Mutating an antibody Fv against an SH3 domain-containing protein

The target is an SH3 domain-containing protein from Micrococcales, possibly just one domain of it: MAIEQVPLREQAHSLGPAQYGTPVHQAAEPLPVSAWIHTRTGHHHVVGVAVAWTSKAARIRYTDDHGREGYAWVWANAVTRR

The starting Fv, numbered sequentially along each chain, is: VH: QVQLVQSGAEVKKPGSSVKVSCKASGGTLSDHYVSWVRQAPGQGLEWMGWIIPADGYPNYAQKFQGRVIITADESSNTAYMELNSLKSEDTAVYYCAKEEYHLDVSSGSLPQELKVIWGQGTMVTVSS VL: DIVLTQTPLSLPVSLGDQASISCRSSQSLELNGGETQLHWYLQKPGQSPKLLIYKVSNRASGVPDRFSGSGSGTDFTLKISRVEAEDLGVYFCSQRLSPSQVTFGAGTKLELK

Modelled complex:
């Protein structure tokens, strides 16, 4: 009997330092957010926390559909406080 | 402060294409959503798609997928919308809009304020 | 696509009246407890639309406090406590539940009786 494997994680597009800019505020406590991440298969809504941000972007720590942790820098437009 | 100035009115024949420009002054387009919205005479607003110029990856409304091309040129601070295979029902005013979400990096919170700046609109008339 | 249904489509008023405009969504606009991306725009005759209310109830910069927004789930309301001449025009609700889909209501024309 073969055990079905969890699908491989799709890599979220994450902004680089030239895009997300400075200064970077590191969160003293992670802030609850939801966000849209972008992978090769499209936009996905994820729940997580903001761990850092700039004036125009936030780094989120999120959980994918299979309970796995991911990190991505996303534009502010993609982030919503919970 | 930020102003969006669009290219002038155009009269087009069915089957042709139009490319509308949207130039920003007093601020950058690069890191914000730039949306394109049209309004047929006497009708409501219809979203066509958006781009974040720094990303370069547009998103299109399903209705326009395959006919619309949204691009941006960061060096000229200008976004573009091109609509192909024009029909008479494409007669409308075409707007660009910059959607700004701002985060406050000086606080221990993540406050967001939404500002939306619209261009003046570009009338495109499609007639034979 | 998410359909936004506005009622009424035409709202005749006298100056000084209260006005109320409804926006109903074909599905809930609430997503994982985050803030609801339901916005209101005013388009005055001959002008581009302007943001009035964002995320259900937040007034945009420069918007008078006679405007208020409320609602949740599928039902949203814009209220004007005392209509002034500068408030005349067409009001649109809009939603962005998903970055790949934005829709507008058909509009409500606020006009003098």
């Amino acid at each position: 009997m073969a055990i079905e494997q969890v699908p491989l994680r799709e890599q979220a597009h994450s902004l680089g330092p030239a895009q997300y800019g400075t200064p970077v505020h590191q969160a003293a406590e992670p802030l609850p957010v939801s966000a849209w991440i972008h992978t090769r298969t499209g936009h996905h809504h994820v729940v997580g926390v903001a761990v850092a941000w700039t004036s125009k972007a936030a780094r989120i720590r999120y959980t994918d559909d299979h309970g796995r942790e991911g990190y991505a820098w996303v534009w502010a437009n993609a982030v919503t406080r919970r | 402060q930020v102003q969006l100035v669009q290219s002038g009115a155009e009269v087009k024949k069915p089957g042709s294409s139009v490319k509308v420009s949207c130039k920003a002054s007093g601020g950058t387009l690069s890191d914000h959503y730039v949306s394109w919205v049209r309004q047929a005479p006497g009708q409501g607003l219809e979203w066509m798609g958006w781009i974040i110029p720094a990303d370069g990856y547009p998103n299109y409304a399903q209705k326009f997928q395959g006919r619309v091309i949204i691009t941006a040129d960061e060096s000229s601070n200008t976004a573009y919308m091109e609509l192909n295979s024009l029909k008479s029902e494409d007669t409308a005013v075409y707007y660009c809009a910059k959607e700004e979400y701002h985060l406050d990096v000086s606080s221990g919170s993540l406050p967001q304020e939404l500002k939306v700046i619209w261009g003046q609109g570009t009338m495109v008339t499609v007639s034979s | 696509d998410i359909v936004l249904t506005q009622t009424p489509l035409s709202l005749p008023v006298s100056l000084g009246d209260q006005a109320s405009i409804s926006c109903r969504s074909s599905q809930s606009l609430e997503l994982n407890g985050g803030e609801t991306q339901l916005h209101w725009y005013l388009q005055k005759p001959g002008q581009s639309p302007k943001l009035l209310i964002y995320k259900v109830s937040n007034r945009a910069s420069g918007v008078p406090d006679r405007f208020s927004g409320s609602g949740s789930g599928t039902d949203f309301t814009l209220k004007i406590s005392r209509v002034e001449a500068e408030d005349l025009g067409v009001y649109f609700c809009s939603q962005r539940l998903s970055p790949s889909q934005v829709t507008f209501g058909a509009g409500t024309k606020l006009e003098l009786k």

All structures and effects on binding here are a prediction model's presumably reasonable guesses, not measurements.

Round 1 pairs VH D31→Y in CDR-H1 with VL G33→K in CDR-L1, and the variant scores below the starting design. VH D31 originally forms a salt bridge with target K56 and rests against target W75, while VL G33 grazes target R82. The variant has no reliable pose. Losing the acid or bringing lysine near arginine could each hurt, but the effects cannot be separated.

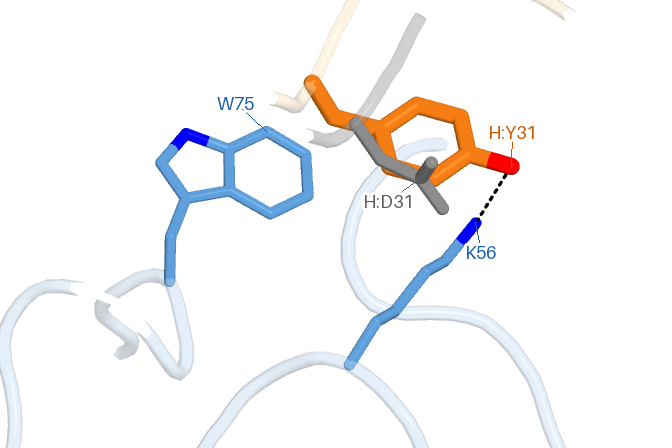
VH D31→Y near target K56 and W75, with the old side chain gray, the new one orange and target residues blue. In every panel, a dashed line is a polar contact in that particular model; only those that persist from model to model count as bonds in the text.

Round 2 makes VL G33→S alone, which is far less likely to bind than the start, by the model. Glycine's faint contact with target R82 explains little, and the variant cannot be placed with confidence. Perhaps the loop needs glycine's small size or backbone freedom.

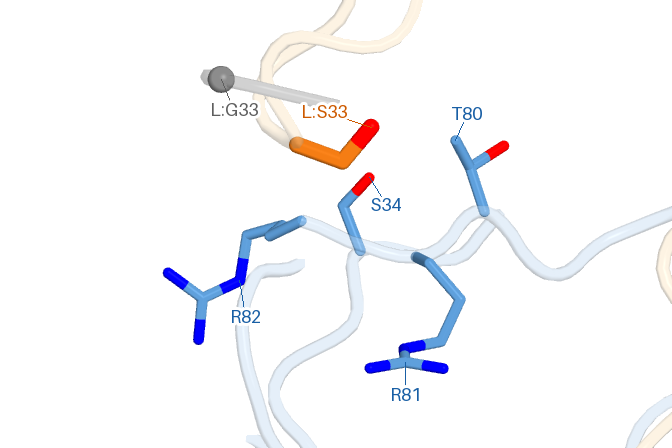
VL G33→S, laid onto the earlier design's pose, near target S34, T80, R81 and R82.

In round 3, VL E35→I in CDR-L1 underperforms the start in silico. The glutamate shares a backbone-to-backbone hydrogen bond with target R81. Isoleucine could in principle keep that bond, so an acid may simply suit this basic neighborhood better, though no dependable pose is available to check.

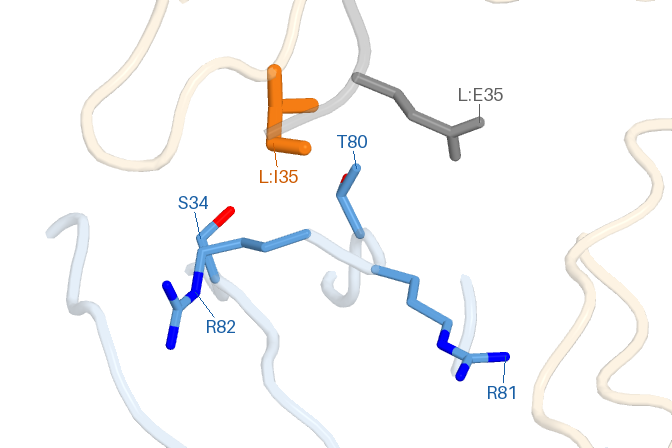
VL E35→I near target S34, T80, R81 and R82.

Round 4 combines VH D31→L with VL S98→L in CDR-L3 and is predicted to bind far more weakly than the start. Leucine cannot reproduce the aspartate's salt bridge to target K56, and it may be too bulky where the serine meets target W36. The pose is uncertain and neither mutation is isolated. The starting design remains the current lead.

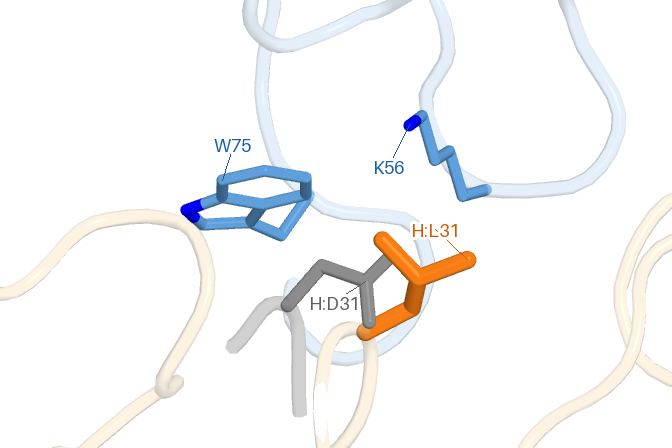
VH D31→L beside target K56 and W75.

Round 5 brings VH Y57→F in CDR-H2 and VH L103→F in CDR-H3, and the pair outperforms the current lead in silico. VH F57 lies against target H38, whereas tyrosine had no steady contact. VH F103 keeps leucine's backbone hydrogen bond with target S55 and its packing against target S55, A57 and A76, and also reaches target A58 and V79. The ring plausibly fills this largely nonpolar patch better, although either mutation could carry the gain.

Elsewhere, VH S109 gains a backbone hydrogen bond to target R81, VH L110 meets target L31, and VH W50 leaves target H43. Both mutations are carried forward.

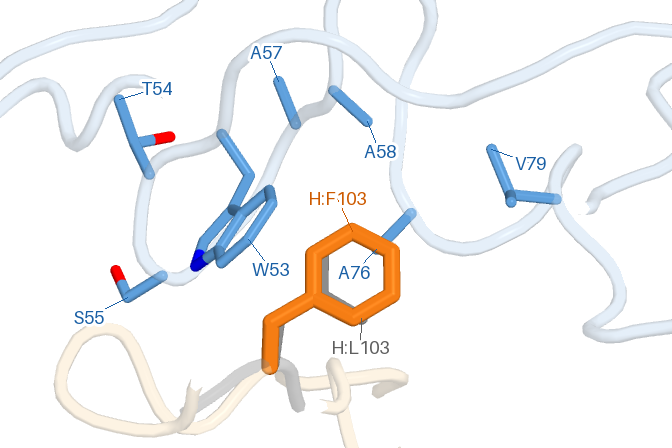
VH L103→F among target W53, S55, A57, A58, A76 and V79.

With VH E100→F in CDR-H3, round 6 scores below the current lead. Either side chain only brushes target N77, but VH A54 and D55 lose their packing against target W75, as does VH N59 against target H43. The ring may indirectly disturb how CDR-H2 sits.

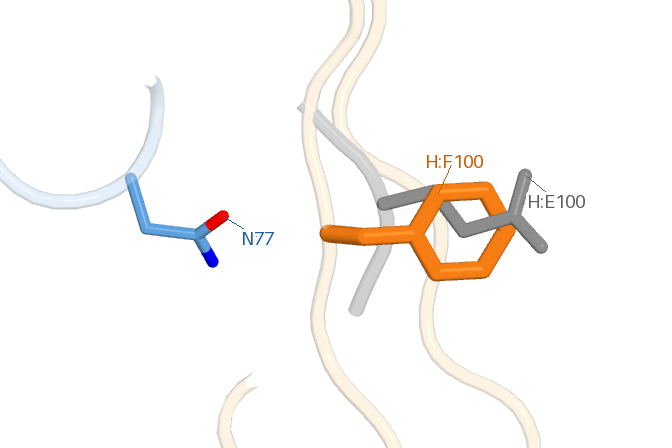
VH E100→F near target N77.

Round 7 tries VH E99→T with VH E100→H, and predicted binding is weaker than for the current lead. Both CDR-H3 positions skim target N77 before and after, while VH S109 loses its backbone hydrogen bond to target R81. The glutamates may help shape the loop, but their direct contacts do not explain the result.

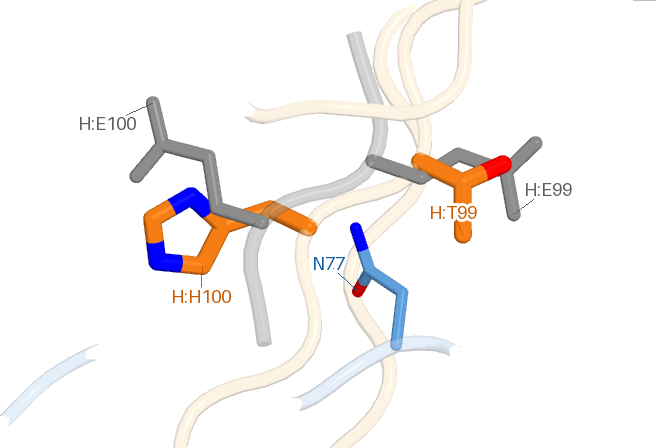
VH E99→T and VH E100→H near target N77.

VL N32→Q, in CDR-L1, makes the round 8 variant less likely to bind than the current lead, by the model. Asparagine hydrogen-bonds to target H45 and sits against target H45 and V47, whereas glutamine only grazes them and target S34. VH F103 gains contact with target W53, but VH Y101 and S109 lose their backbone hydrogen bonds to target N77 and R81. The longer amide may fit poorly and shift the interface.

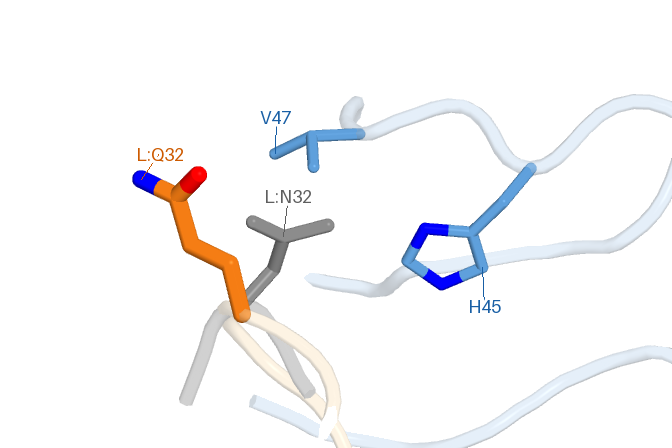
VL N32→Q beside target H45 and V47.

Round 9 introduces VH Y101→R in CDR-H3, which underperforms the current lead in silico. Tyrosine covers the target's helical A76 and N77, with a backbone hydrogen bond to the latter. Arginine keeps only the packing against target N77, suggesting that a flat ring suits this surface better. Added contacts of VH W50 with target H43 and VH F103 with target W53 do not compensate.

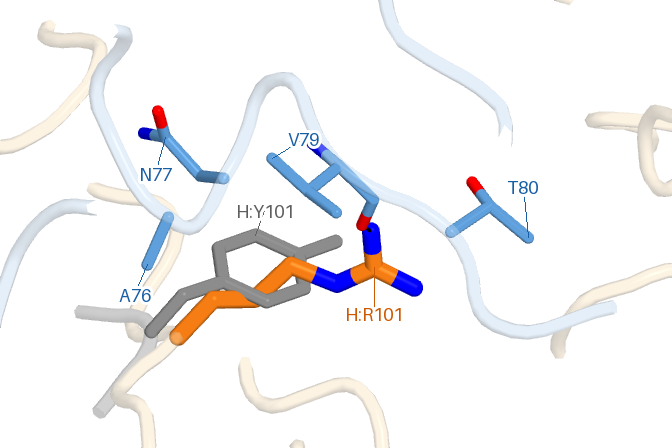
VH Y101→R near target A76, N77, V79 and T80.

In round 10, VH D104→I in CDR-H3 is predicted to bind more tightly than the current lead. Aspartate hardly reaches target W53 and isoleucine has no steady contact, so the benefit is probably indirect, perhaps through loop shape. Target R81 gains a hydrogen bond from VH S109 and a salt bridge with VL E35, and VH W50 returns to target H43. Meanwhile, VH Y101 loses its backbone bond to target N77, and VH V105 leaves target T54. The mutation is kept.

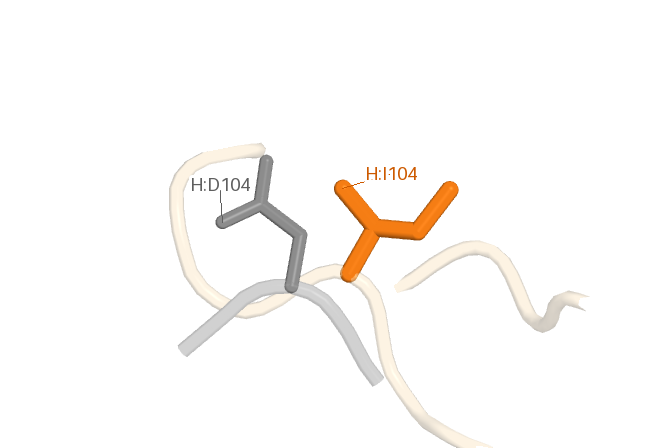
VH D104→I, with no target residue close enough to draw.

Round 11 makes VL N32→G and scores about level with the current lead. Glycine gives up the hydrogen bond to target H45 and the close packing against target H45 and V47, and VH S109 loses its hydrogen bond to target R81. These contacts seem dispensable, so glutamine's trouble in round 8 more likely came from its length. The current lead keeps asparagine.

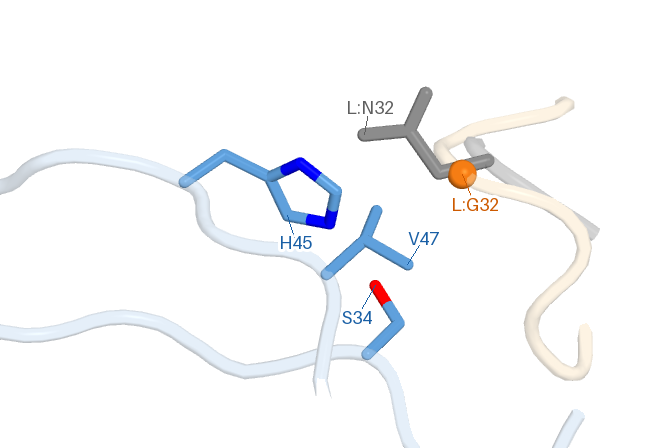
VL N32→G near target S34, H45 and V47.

Round 12, VH L110→Y in CDR-H3, scores far below the current lead. Leucine nestles against target L31 and W53, both on strands. Tyrosine retains only target L31, and the salt bridge between VL E35 and target R81 disappears. A compact aliphatic side chain apparently fits here better than a long ring with a polar tip.

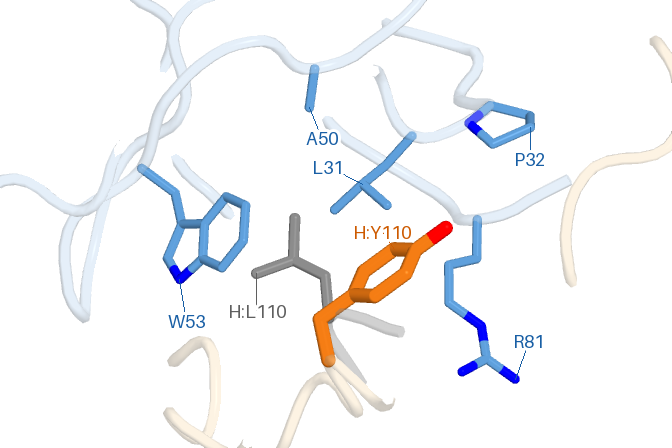
VH L110→Y among target L31, P32, A50, W53 and R81.

VH F103→Y, in round 13, leaves the design far less likely to bind than the current lead, by the model. Tyrosine preserves the backbone bond with target S55 and most of the packing, but loses target V79. The hydrogen bond from VH S109 to target R81 also goes, though round 11 tolerated that. The likelier cost is forcing a hydroxyl into a snug nonpolar site.

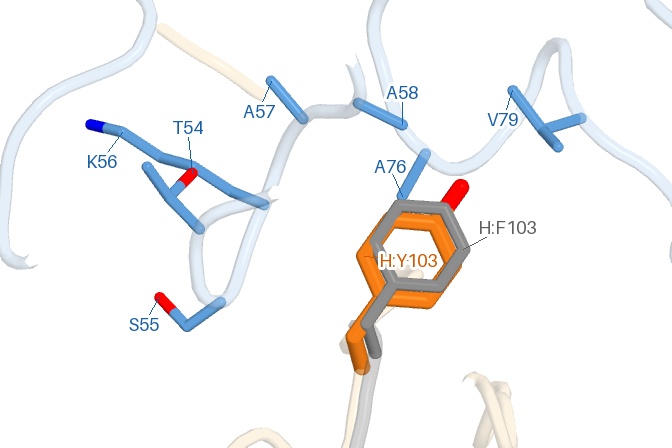
VH F103→Y among target S55, K56, A57, A58, A76 and V79.

Round 14 tests VH D31→N, and predicted binding is far weaker than for the current lead. Asparagine still touches target W75 but loses both the salt bridge and the packing with target K56. VH W50 also leaves target H43, and VH S109 loses its hydrogen bond to target R81. Because the amide nearly matches the acid in shape, charge is the probable cause, consistent with rounds 1 and 4.

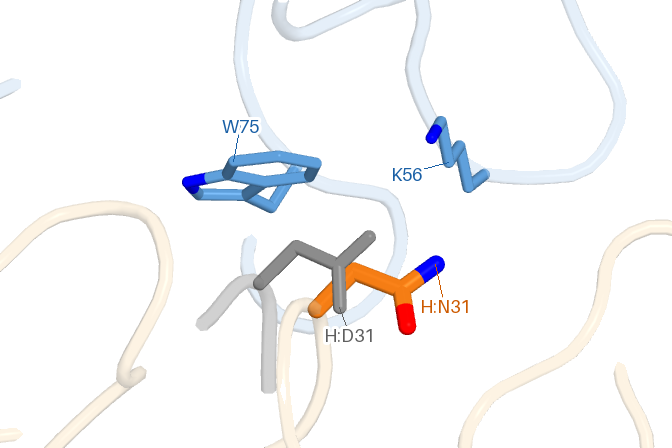
VH D31→N beside target K56 and W75.

In round 15, VH S109→M in CDR-H3 underperforms the current lead in silico. Serine's hydrogen bond to target R81 gives way to a backbone one, and VL E35 loses its salt bridge to the same arginine. Methionine, larger and lacking a hydroxyl, may unsettle this polar cluster.

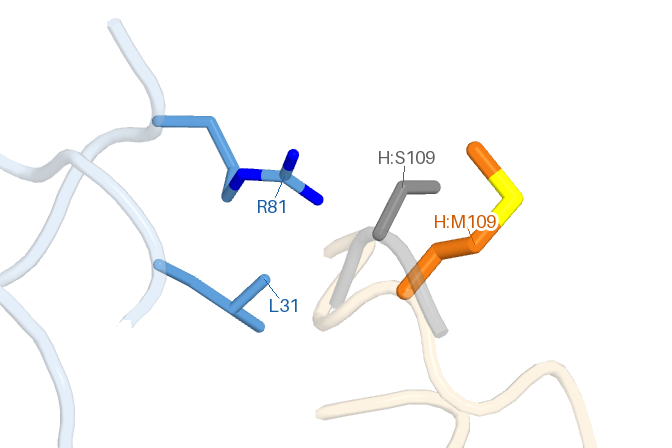
VH S109→M near target L31 and R81.

Round 16 makes VH A54→G in CDR-H2, which is predicted to bind about as tightly as the current lead. Alanine lightly touches target Q19 and W75, glycine only the former, and VH V105 regains target T54. The methyl group seems to matter little, and the mutation is not kept.

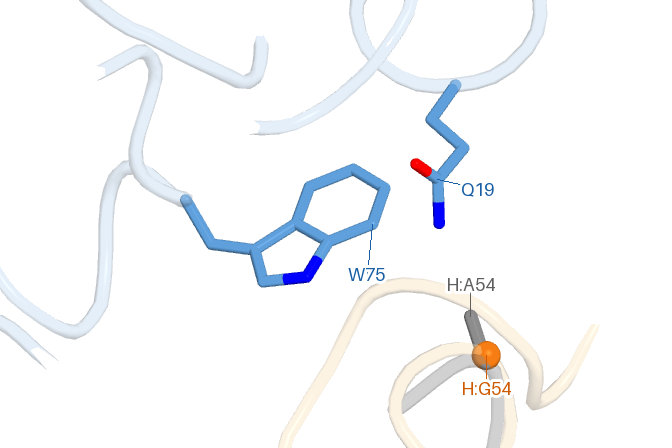
VH A54→G near target Q19 and W75.

With VH Y33→Q in CDR-H1, round 17 scores above the current lead. Tyrosine simply rests against target N77, whereas glutamine hydrogen-bonds to it. VL R96 gains a hydrogen bond to that residue's backbone, while VH W50 leaves target H43. Giving the target's asparagine polar partners plausibly outweighs the lost packing. This variant becomes the current lead.

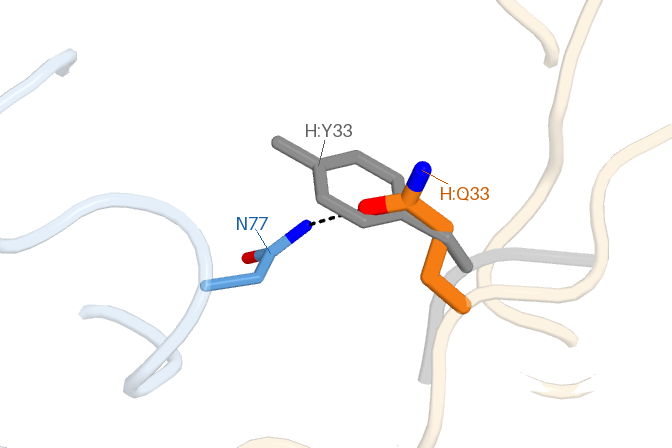
VH Y33→Q beside target N77.

Round 18 tries VH P111→A in CDR-H3, and by the model it is about as likely to bind as the current lead. Both residues merely graze target R81, and the loop does not appear to depend on proline's rigidity. The current lead is unchanged.

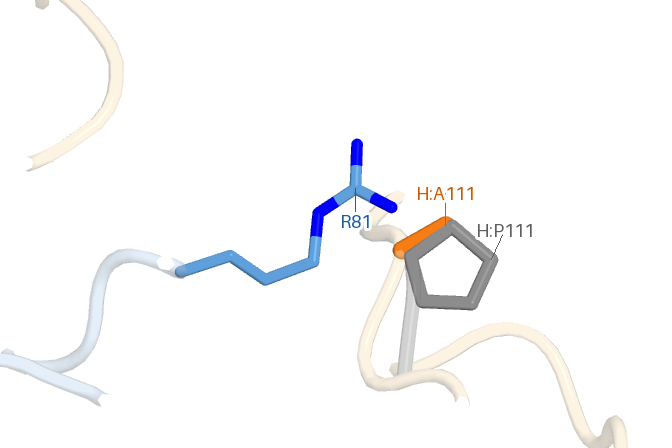
VH P111→A near target R81.

The best design is that of round 17, carrying VH Y33→Q, Y57→F, L103→F and D104→I. It scores far above the start, and its interface is predicted with confidence.

Its sequence is: VH: QVQLVQSGAEVKKPGSSVKVSCKASGGTLSDHQVSWVRQAPGQGLEWMGWIIPADGFPNYAQKFQGRVIITADESSNTAYMELNSLKSEDTAVYYCAKEEYHFIVSSGSLPQELKVIWGQGTMVTVSS VL: DIVLTQTPLSLPVSLGDQASISCRSSQSLELNGGETQLHWYLQKPGQSPKLLIYKVSNRASGVPDRFSGSGSGTDFTLKISRVEAEDLGVYFCSQRLSPSQVTFGAGTKLELK

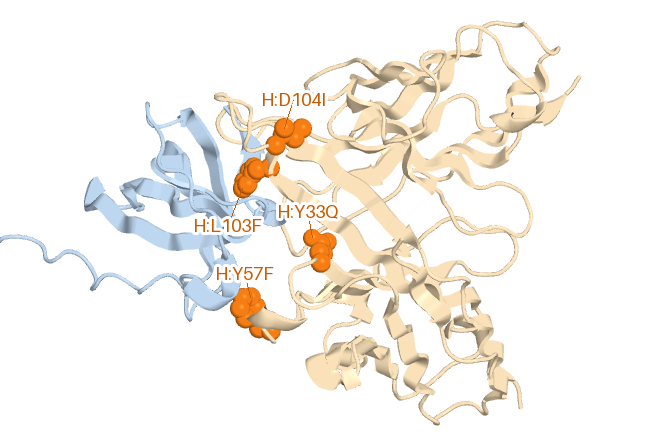
The whole final complex, with the target pale blue, the binder pale orange and side chains that differ from the start as orange spheres.

For this target, the predictions favor a CDR-H3 with closely fitted hydrophobic side chains. Phenylalanine at VH 103 covers target A57, A58, A76 and V79, leucine at VH 110 meets target L31 and W53, and tyrosine at VH 101 lies over target A76 and N77. Isoleucine is preferred to aspartate at VH 104, apparently indirectly. VH F57 contacts target H38, but its separate contribution is unknown.

Around this core, they favor matched polar partners: an acid at VH 31 for target K56, glutamine at VH 33 for target N77, and VL E35 with a small VH S109 beside target R81. VH I52 and D55 at target W75, VH Q112 at the backbone of target A76 and V79, and VL L31 and P99 at target W36 also contribute modelled contacts, though none is tested by mutation.

The predictions argue against neutralizing VH 31, putting tyrosine at VH 103 or 110, placing a ring at VH 100, replacing VL G33 with serine, or lengthening VL N32. Trimming VL N32 or VH A54 to glycine, or VH P111 to alanine, makes little predicted difference.